Biochemist: The site is a helix and the loop beyond it, where hydrophobic side chains lie among charged ones and backbone groups are exposed. How does a binder cover the greasy parts without stranding a polar group?

Structural biologist: That is the problem posed by the FDX-ACB domain of the phenylalanine--tRNA ligase beta subunit from Nitrosococcus oceani. Our binder is a nanobody. The structures and binding effects, however believable, are all computed and not measured.

Biochemist: The target sequence is: SKFPAIRRDIAFLVNANIPVQVVFDCLKGCESDILKEFQLFDVYTGKGIDPDKKSLALKLILQHPSYTLTDDRVNIFIERVMALLVTELGAIIR

The starting nanobody, numbered straight along the chain, is: DVQLVESGGGLVQPGGSLRLSCAASESIFRSQLMAWYRQGPGEQRELVAVIFKSGVTNYADSVKGRFTISRDNAKNMVYLLMSNLRPEDTAVYYCNRNKNGPWGQGTQVTVSS

Folding the sequences together gives this model.
């Protein structure tokens, strides 16, 4: 596409026992015409995080083939992803 | 200091409706999201519905199509409109920005003939 791609990162806590594949499966349910890729780029369990939790950082690359995405369109999509993480995985958004 | 006040619960027959209200402190209400949770007798607290600042919502499968979460940003209020209530909806209902507390007193909803 000749229209700009936009990166957004989401950081969130989940129970440590939730496998990363379960997170990926949840995100596949929200794939859309603007989500080009997503990648987990950080997993942290250690000081500052409750022992039963882990912190995950997720990169999303958003782009549309026919127009430039507005901040509002991006924000609404990001909120839908966060809503899925919260309702399906019990995530706590950071 | 009291940060969350839930109200609007009561005793209702199956098939009935109730509207719950939550008054939140400004610092809590300005979070990215607000949510309703519920805890039935002997059960763990579970998420019921979530609403983000822009109005994006999602629901637990057990209440989808029957409950509606909404917010009034001017009054720092969150609401839960519950329709077609069932006995399994009986619980203490709580609002919060996440599941980690602190929690308000909650409001009891009892669905019984």
């Amino acid at each position: 596409s000749k229209f700009p791609a936009i990166r957004r990162d989401i950081a969130f806590l989940v129970n440590a026992n939730i496998p990363v594949q379960v997170v990926f499966d949840c995100l596949k349910g929200c794939e859309s015409d603007i989500l080009k890729e997503f990648q987990l780029f950080d997993v942290y369990t250690g000081k500052g995080i409750d022992p039963d939790k882990k912190s995950l950082a997720l990169k999303l690359i958003l782009q549309h083939p026919s127009y430039t995405l507005t901040d509002d369109r991006v924000n609404i999509f990001i909120e839908r992803v966060m809503a899925l993480l919260v309702t399906e995985l019990g995530a706590i958004i950071r | 200091d009291v940060q969350l006040v839930e109200s609007g619960g009561g005793l209702v027959q199956p098939g009935g409706s109730l509207r719950l209200s939550c008054a939140a402190s400004e610092s809590i209400f300005r979070s990215q999201l607000m949510a309703w949770y519920r805890q039935g007798p002997g059960e763990q607290r579970e998420l019921v519905a979530v609403i983000f600042k822009s109005g994006v919502t999602n629901y637990a499968d057990s209440v989808k199509g029957r409950f509606t979460i909404s917010r009034d940003n001017a009054k720092n209020m969150v609401y839960l409109l519950m329709s077609n209530l069932r006995p399994e909806d009986t619980a203490v209902y709580y609002c919060n920005r996440n599941k980690n507390g602190p929690w308000g007193q909650g409001t009891q909803v009892t669905v019984s003939s």

Where do they meet?

Structural biologist: The nanobody's CDR2 and framework Leu47 lie against the target helix, from Glu79 to Thr87, while CDR3 reaches the loop around target Ile92. Framework Asp61 sits near a like charge, target Glu88.

Biochemist: The first trial is N98Q, in CDR3. What does the extra methylene do?

Structural biologist: Binder Asn98 packs against target Ile92. With glutamine, the design is predicted to bind more tightly and becomes the best design so far. Gln98 keeps that contact and hydrogen-bonds to the backbone of target Ala91 and Ile93, probably because its amide reaches farther. Binder Asn58 also gains contact with target Ala83, while binder Lys99 loses its hold on target Gly90 and Ile92.

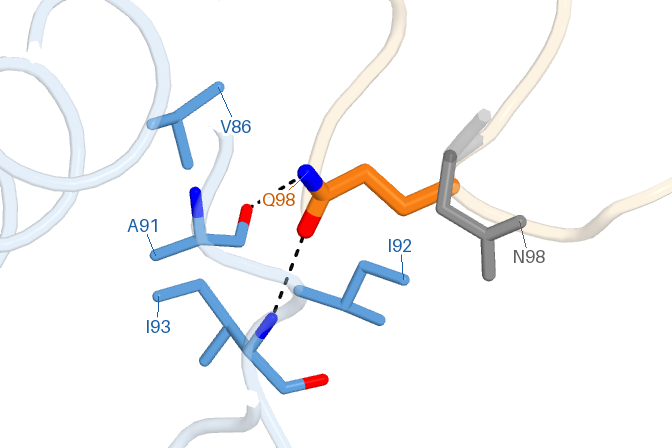
N98Q beside target Val86, Ala91, Ile92 and Ile93, with the old side chain gray, the new one orange and target residues blue. In every panel, a dashed line is a polar contact in that particular model; the text counts only contacts that most of the models share.

Biochemist: With Gln98 in place, what about F52Y in CDR2?

Structural biologist: Binder Phe52 rests on target Glu79, Met82 and Ala83. The mutant is far inferior by the score, so phenylalanine stays. Tyr52 trades Met82 for target Ile93, and binder Leu33 and Val50 pick up contacts too. The hydroxyl may be costly to bury against this largely nonpolar patch.

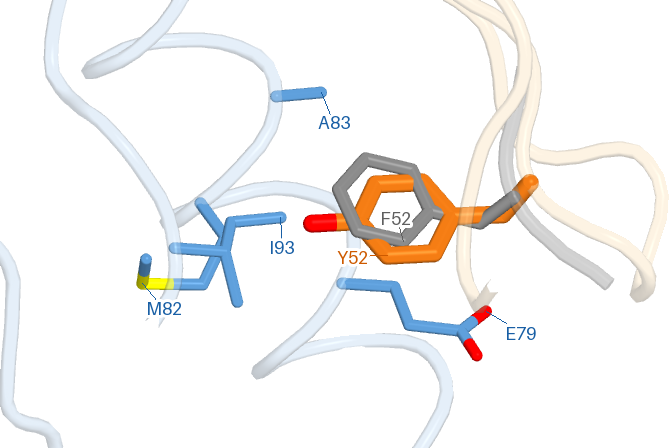
F52Y with target Glu79, Met82, Ala83 and Ile93.

Biochemist: V50A shortens another CDR2 side chain. What does the valine touch?

Structural biologist: It lies against target Ala83 and Val86. Predicted binding is much weaker with alanine, and we keep valine. The mutant has no reliable pose from which to read contacts, but removing two methyl groups could leave a gap against the helix.

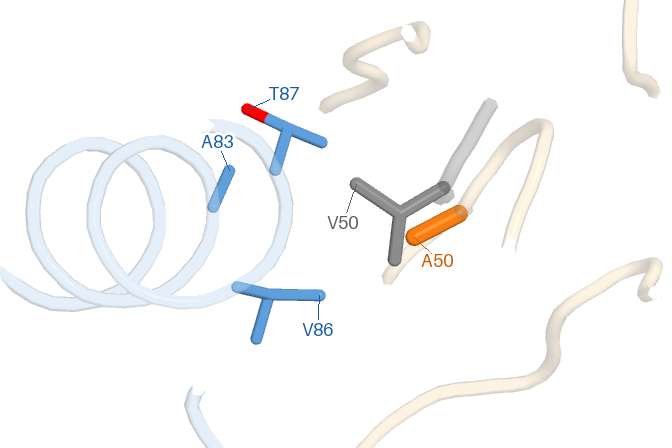
V50A with target Ala83, Val86 and Thr87.

Biochemist: S54L replaces a small polar residue in CDR2 with a hydrophobic one. How does it fare?

Structural biologist: Binder Ser54 hydrogen-bonds to target Glu79. The leucine version is superior by the score, so the best design so far now carries Leu54 and Gln98. Leu54 packs against target Asn75, Ile76 and Glu79, and a hydrogen bond to Glu79 involves its backbone. Although binder Val50 eases away from target Ala83, covering more helix while retaining a polar link probably explains the gain.

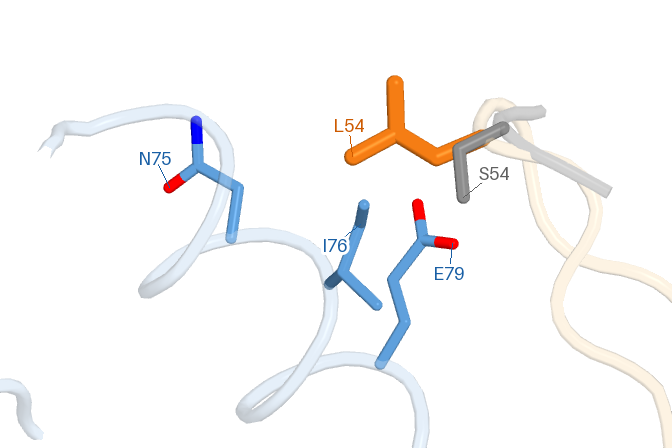
S54L with target Asn75, Ile76 and Glu79.

Biochemist: And F52Y on this new background?

Structural biologist: Phe52 still sits on target Glu79, Met82 and Ala83. Tyrosine is again predicted to bind much more weakly and is dropped. This time it keeps all three contacts and adds a hydrogen bond to the Met82 backbone, while binder Val50 gains target Ala83 and Thr87. The contacts alone don't explain the loss. Perhaps the new bond cannot repay the cost of stripping water from the hydroxyl.

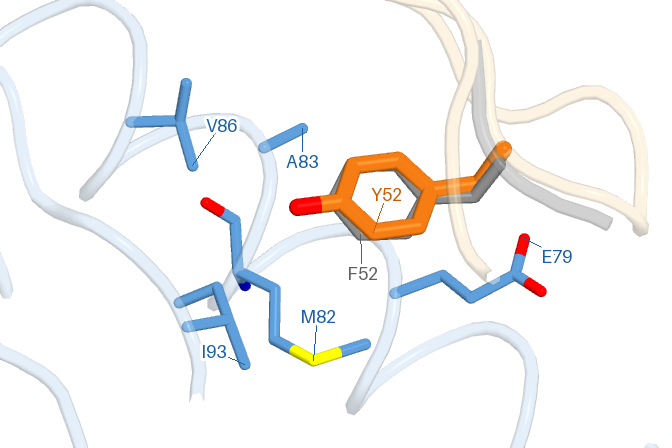
F52Y with target Glu79, Met82, Ala83, Val86 and Ile93.

Biochemist: G55R puts a positive charge into CDR2. Is there a partner nearby?

Structural biologist: Binder Gly55 just grazes target Glu79. The score is essentially unchanged, and glycine remains. Arg55 also only skims Glu79, with no salt bridge, so having an opposite charge in the neighborhood seems insufficient.

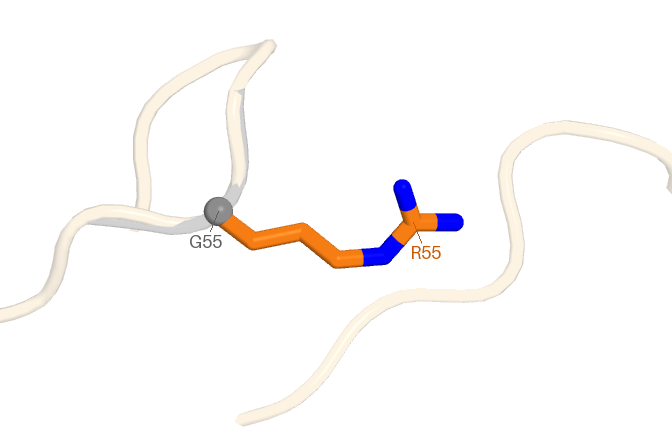
Close-up of G55R, with no target residue near enough to be drawn.

Biochemist: What happens with V56A, one position along?

Structural biologist: Binder Val56 packs against target Glu79 and Arg80. Predicted binding holds about level, so valine is retained. Ala56 keeps both contacts, the backbone at binder positions 55 and 56 now hydrogen-bonds to Glu79, and binder Val50 regains target Ala83. Either valine's extra bulk contributes little, or these gains offset its removal.

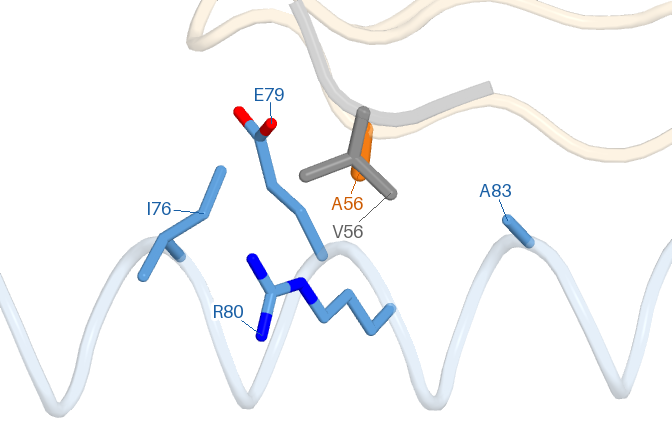
V56A with target Ile76, Glu79, Arg80 and Ala83.

Biochemist: Y59D exchanges a CDR2 aromatic ring for an acid. Does the interface notice?

Structural biologist: Binder Tyr59 has only a glancing contact with target Thr87. The mutant is comparable by the score and is not adopted. Asp59 is just as marginal, which suggests that this side chain is outside the working interface.

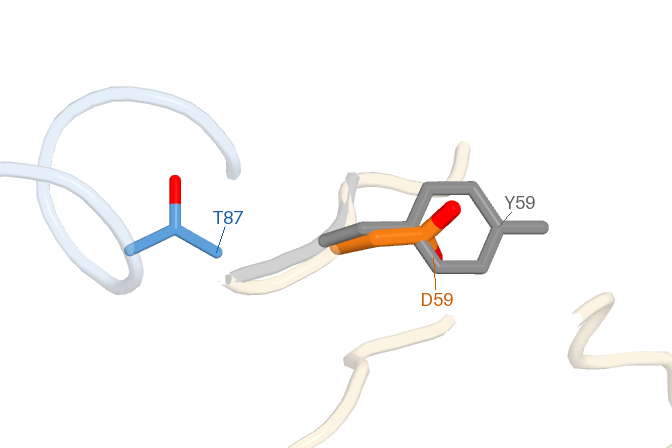
Y59D with target Thr87.

Biochemist: What about an acid at position 54, with L54D?

Structural biologist: Binder Leu54 covers target Asn75, Ile76 and Glu79. Aspartate makes the design far inferior by the score, and leucine stays. No dependable pose emerges. I infer that it gives up hydrophobic packing and brings a negative charge close to Glu79, a repulsion that neither serine nor leucine would suffer.

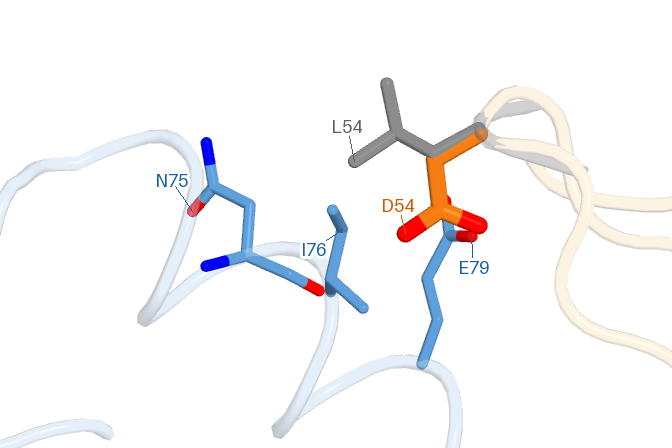
L54D laid onto the earlier design's pose, with target Asn75, Ile76 and Glu79.

Biochemist: V56L adds a carbon while staying hydrophobic. What follows?

Structural biologist: Starting again from Val56 against target Glu79 and Arg80, the mutation brings a large drop in predicted binding and is discarded. The pose is too uncertain to interpret in detail. Since alanine is tolerated, leucine may simply be too long for the space.

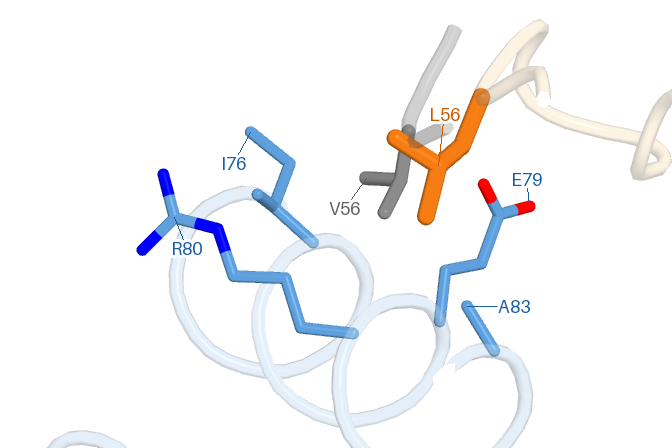
V56L with target Ile76, Glu79, Arg80 and Ala83.

Biochemist: V56H offers a polar ring at the same spot. How does that compare?

Structural biologist: It replaces the same valine, lying on those two charged target residues. This design is also predicted to bind far more weakly, leaving valine in place. His56 still touches Glu79 and Arg80 but adds no hydrogen bond. The contacts show no obvious fault, though a size limit would fit alanine, valine, leucine and histidine alike.

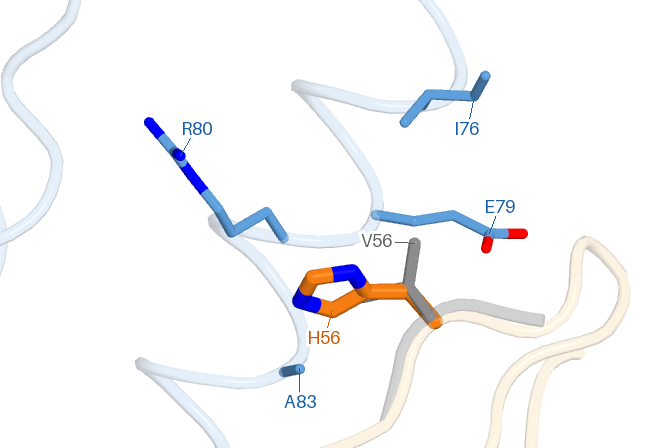
V56H with target Ile76, Glu79, Arg80 and Ala83.

Biochemist: Y59Q tries a neutral amide. What is the result?

Structural biologist: Binder Tyr59 merely brushes target Thr87, and replacing it makes no appreciable difference to the score. Tyrosine stays. Gln59 hardly reaches Thr87 either, so its amide apparently finds nothing useful to do there.

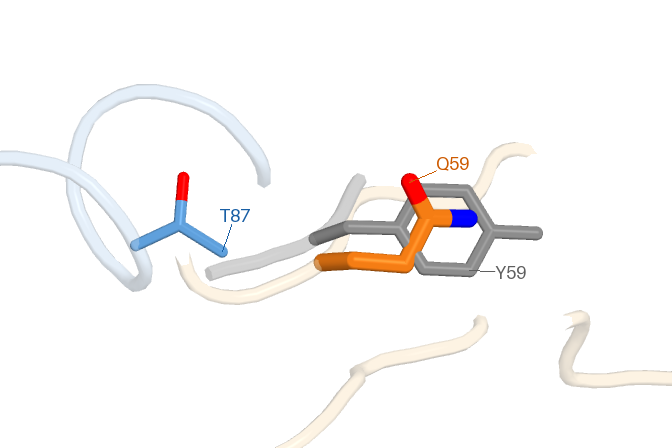
Y59Q with target Thr87.

Biochemist: Back in CDR3, what does Q98Y do?

Structural biologist: Binder Gln98 bonds to the backbone of target Ala91 and Ile93 and packs against Ile92. The tyrosine mutant is far inferior by the score and is set aside. Tyr98 loses both hydrogen bonds and scarcely meets Ile92 or Ile93. The rigid ring probably cannot settle against the loop as a smaller amide can.

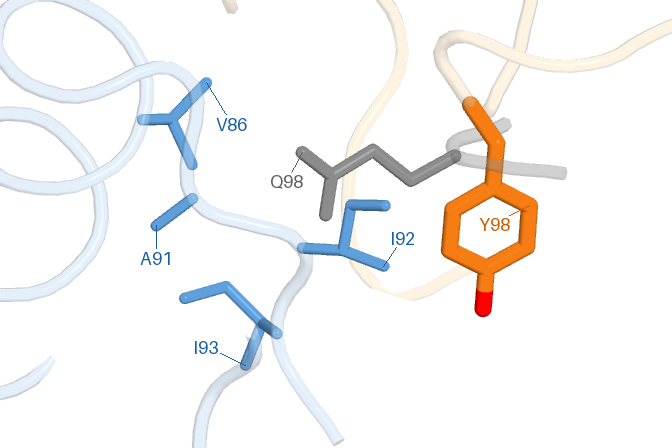
Q98Y with target Val86, Ala91, Ile92 and Ile93.

Biochemist: Q98N restores the original residue, now alongside Leu54. What do you expect?

Structural biologist: It removes the glutamine that holds the backbone of target Ala91 and Ile93 and touches Ile92. Yet predicted binding is about the same, and Gln98 is kept. Asn98 retains only the Ile92 contact, but binder Lys99 recovers target Gly90 and Ile92, and binder Leu33 meets target Ile93. Binder Asn58 loses target Ala83, and the like charges of binder Asp61 and target Glu88 separate. These shifts may compensate, so glutamine's earlier advantage does not clearly hold in this background.

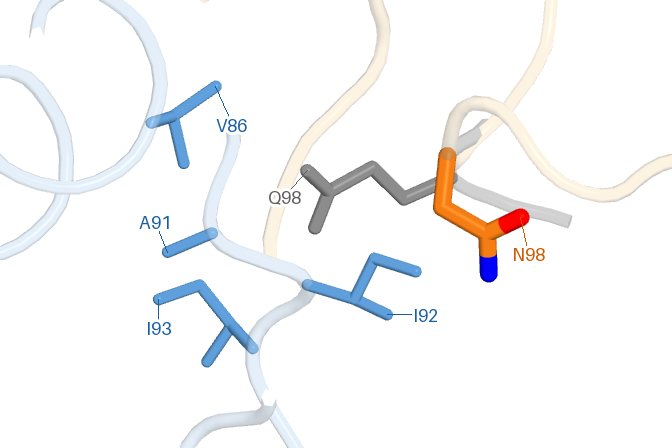
Q98N with target Val86, Ala91, Ile92 and Ile93.

Biochemist: V50Y puts a large side chain at position 50. What is the valine doing at this point?

Structural biologist: In the best design so far, it only lightly touches target Ala83 and Thr87. Tyrosine is predicted to bind much more weakly, so Val50 remains. Tyr50 packs against target Ala83 and Val86 and hydrogen-bonds to Thr87 and the Ala83 backbone. However, binder Leu47 loses Val86 and Thr87, and binder Asn58 loses Ala83. The ring seems to make its own contacts at its neighbors' expense.

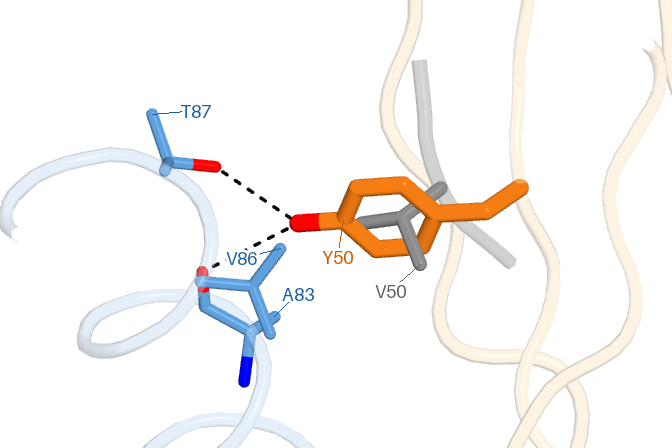
V50Y with target Ala83, Val86 and Thr87.

Biochemist: And Y59F, which removes just the hydroxyl?

Structural biologist: Binder Tyr59 sits at the fringe of target Thr87. The two designs are much alike by the score, and tyrosine is retained. Phe59 makes the same faint contact, consistent with the indifference to aspartate and glutamine here.

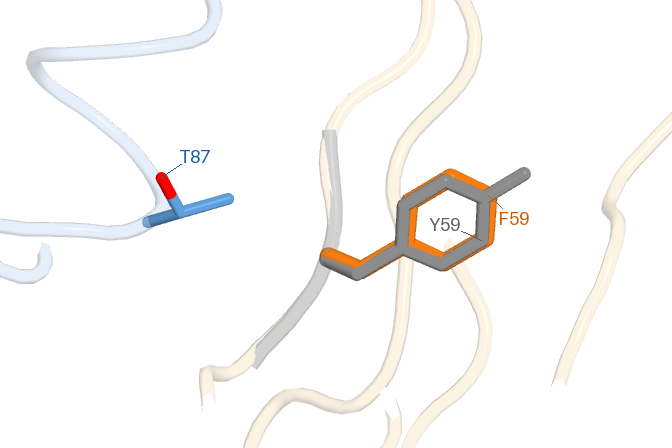
Y59F with target Thr87.

Biochemist: Which design is best overall?

Structural biologist: The one carrying S54L and N98Q. It is far superior to the start by the score, and its interface is predicted with confidence. Its sequence is: DVQLVESGGGLVQPGGSLRLSCAASESIFRSQLMAWYRQGPGEQRELVAVIFKLGVTNYADSVKGRFTISRDNAKNMVYLLMSNLRPEDTAVYYCNRQKNGPWGQGTQVTVSS

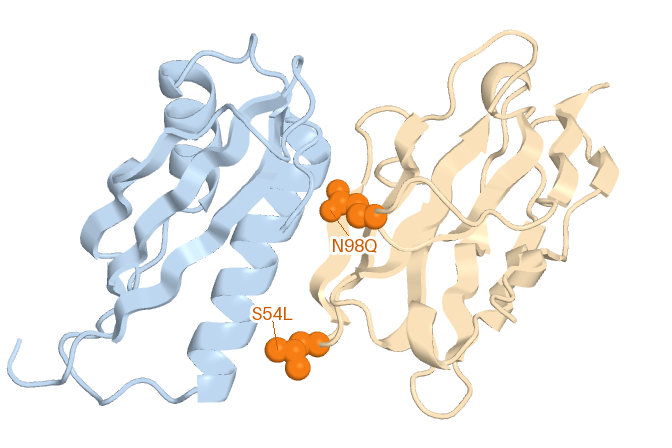
The whole final complex, with the target pale blue, the binder pale orange and the side chains changed by S54L and N98Q as orange spheres.

Biochemist: So what does this target want from a binder?

Structural biologist: The predictions favor closely fitted nonpolar side chains along the helix. That means binder Leu54 over target Asn75, Ile76 and Glu79, and binder Phe52 on Glu79, Met82 and Ala83. Binder position 56 suits something small, valine or alanine, and position 50 prefers valine to either a smaller or a much larger residue. Binder Leu47 and Asn58 hold the helix near target Thr87, though neither is varied here. At the target loop, an amide at binder position 98 is favored, with glutamine reaching the backbone and asparagine comparable once Leu54 is present.

The mutations tried at binder positions 55 and 59 matter little. The predictions argue against an acid at 54, bulk at 56, alanine at 50, and tyrosine at 50, 52 or 98, even where it offers an extra hydrogen bond.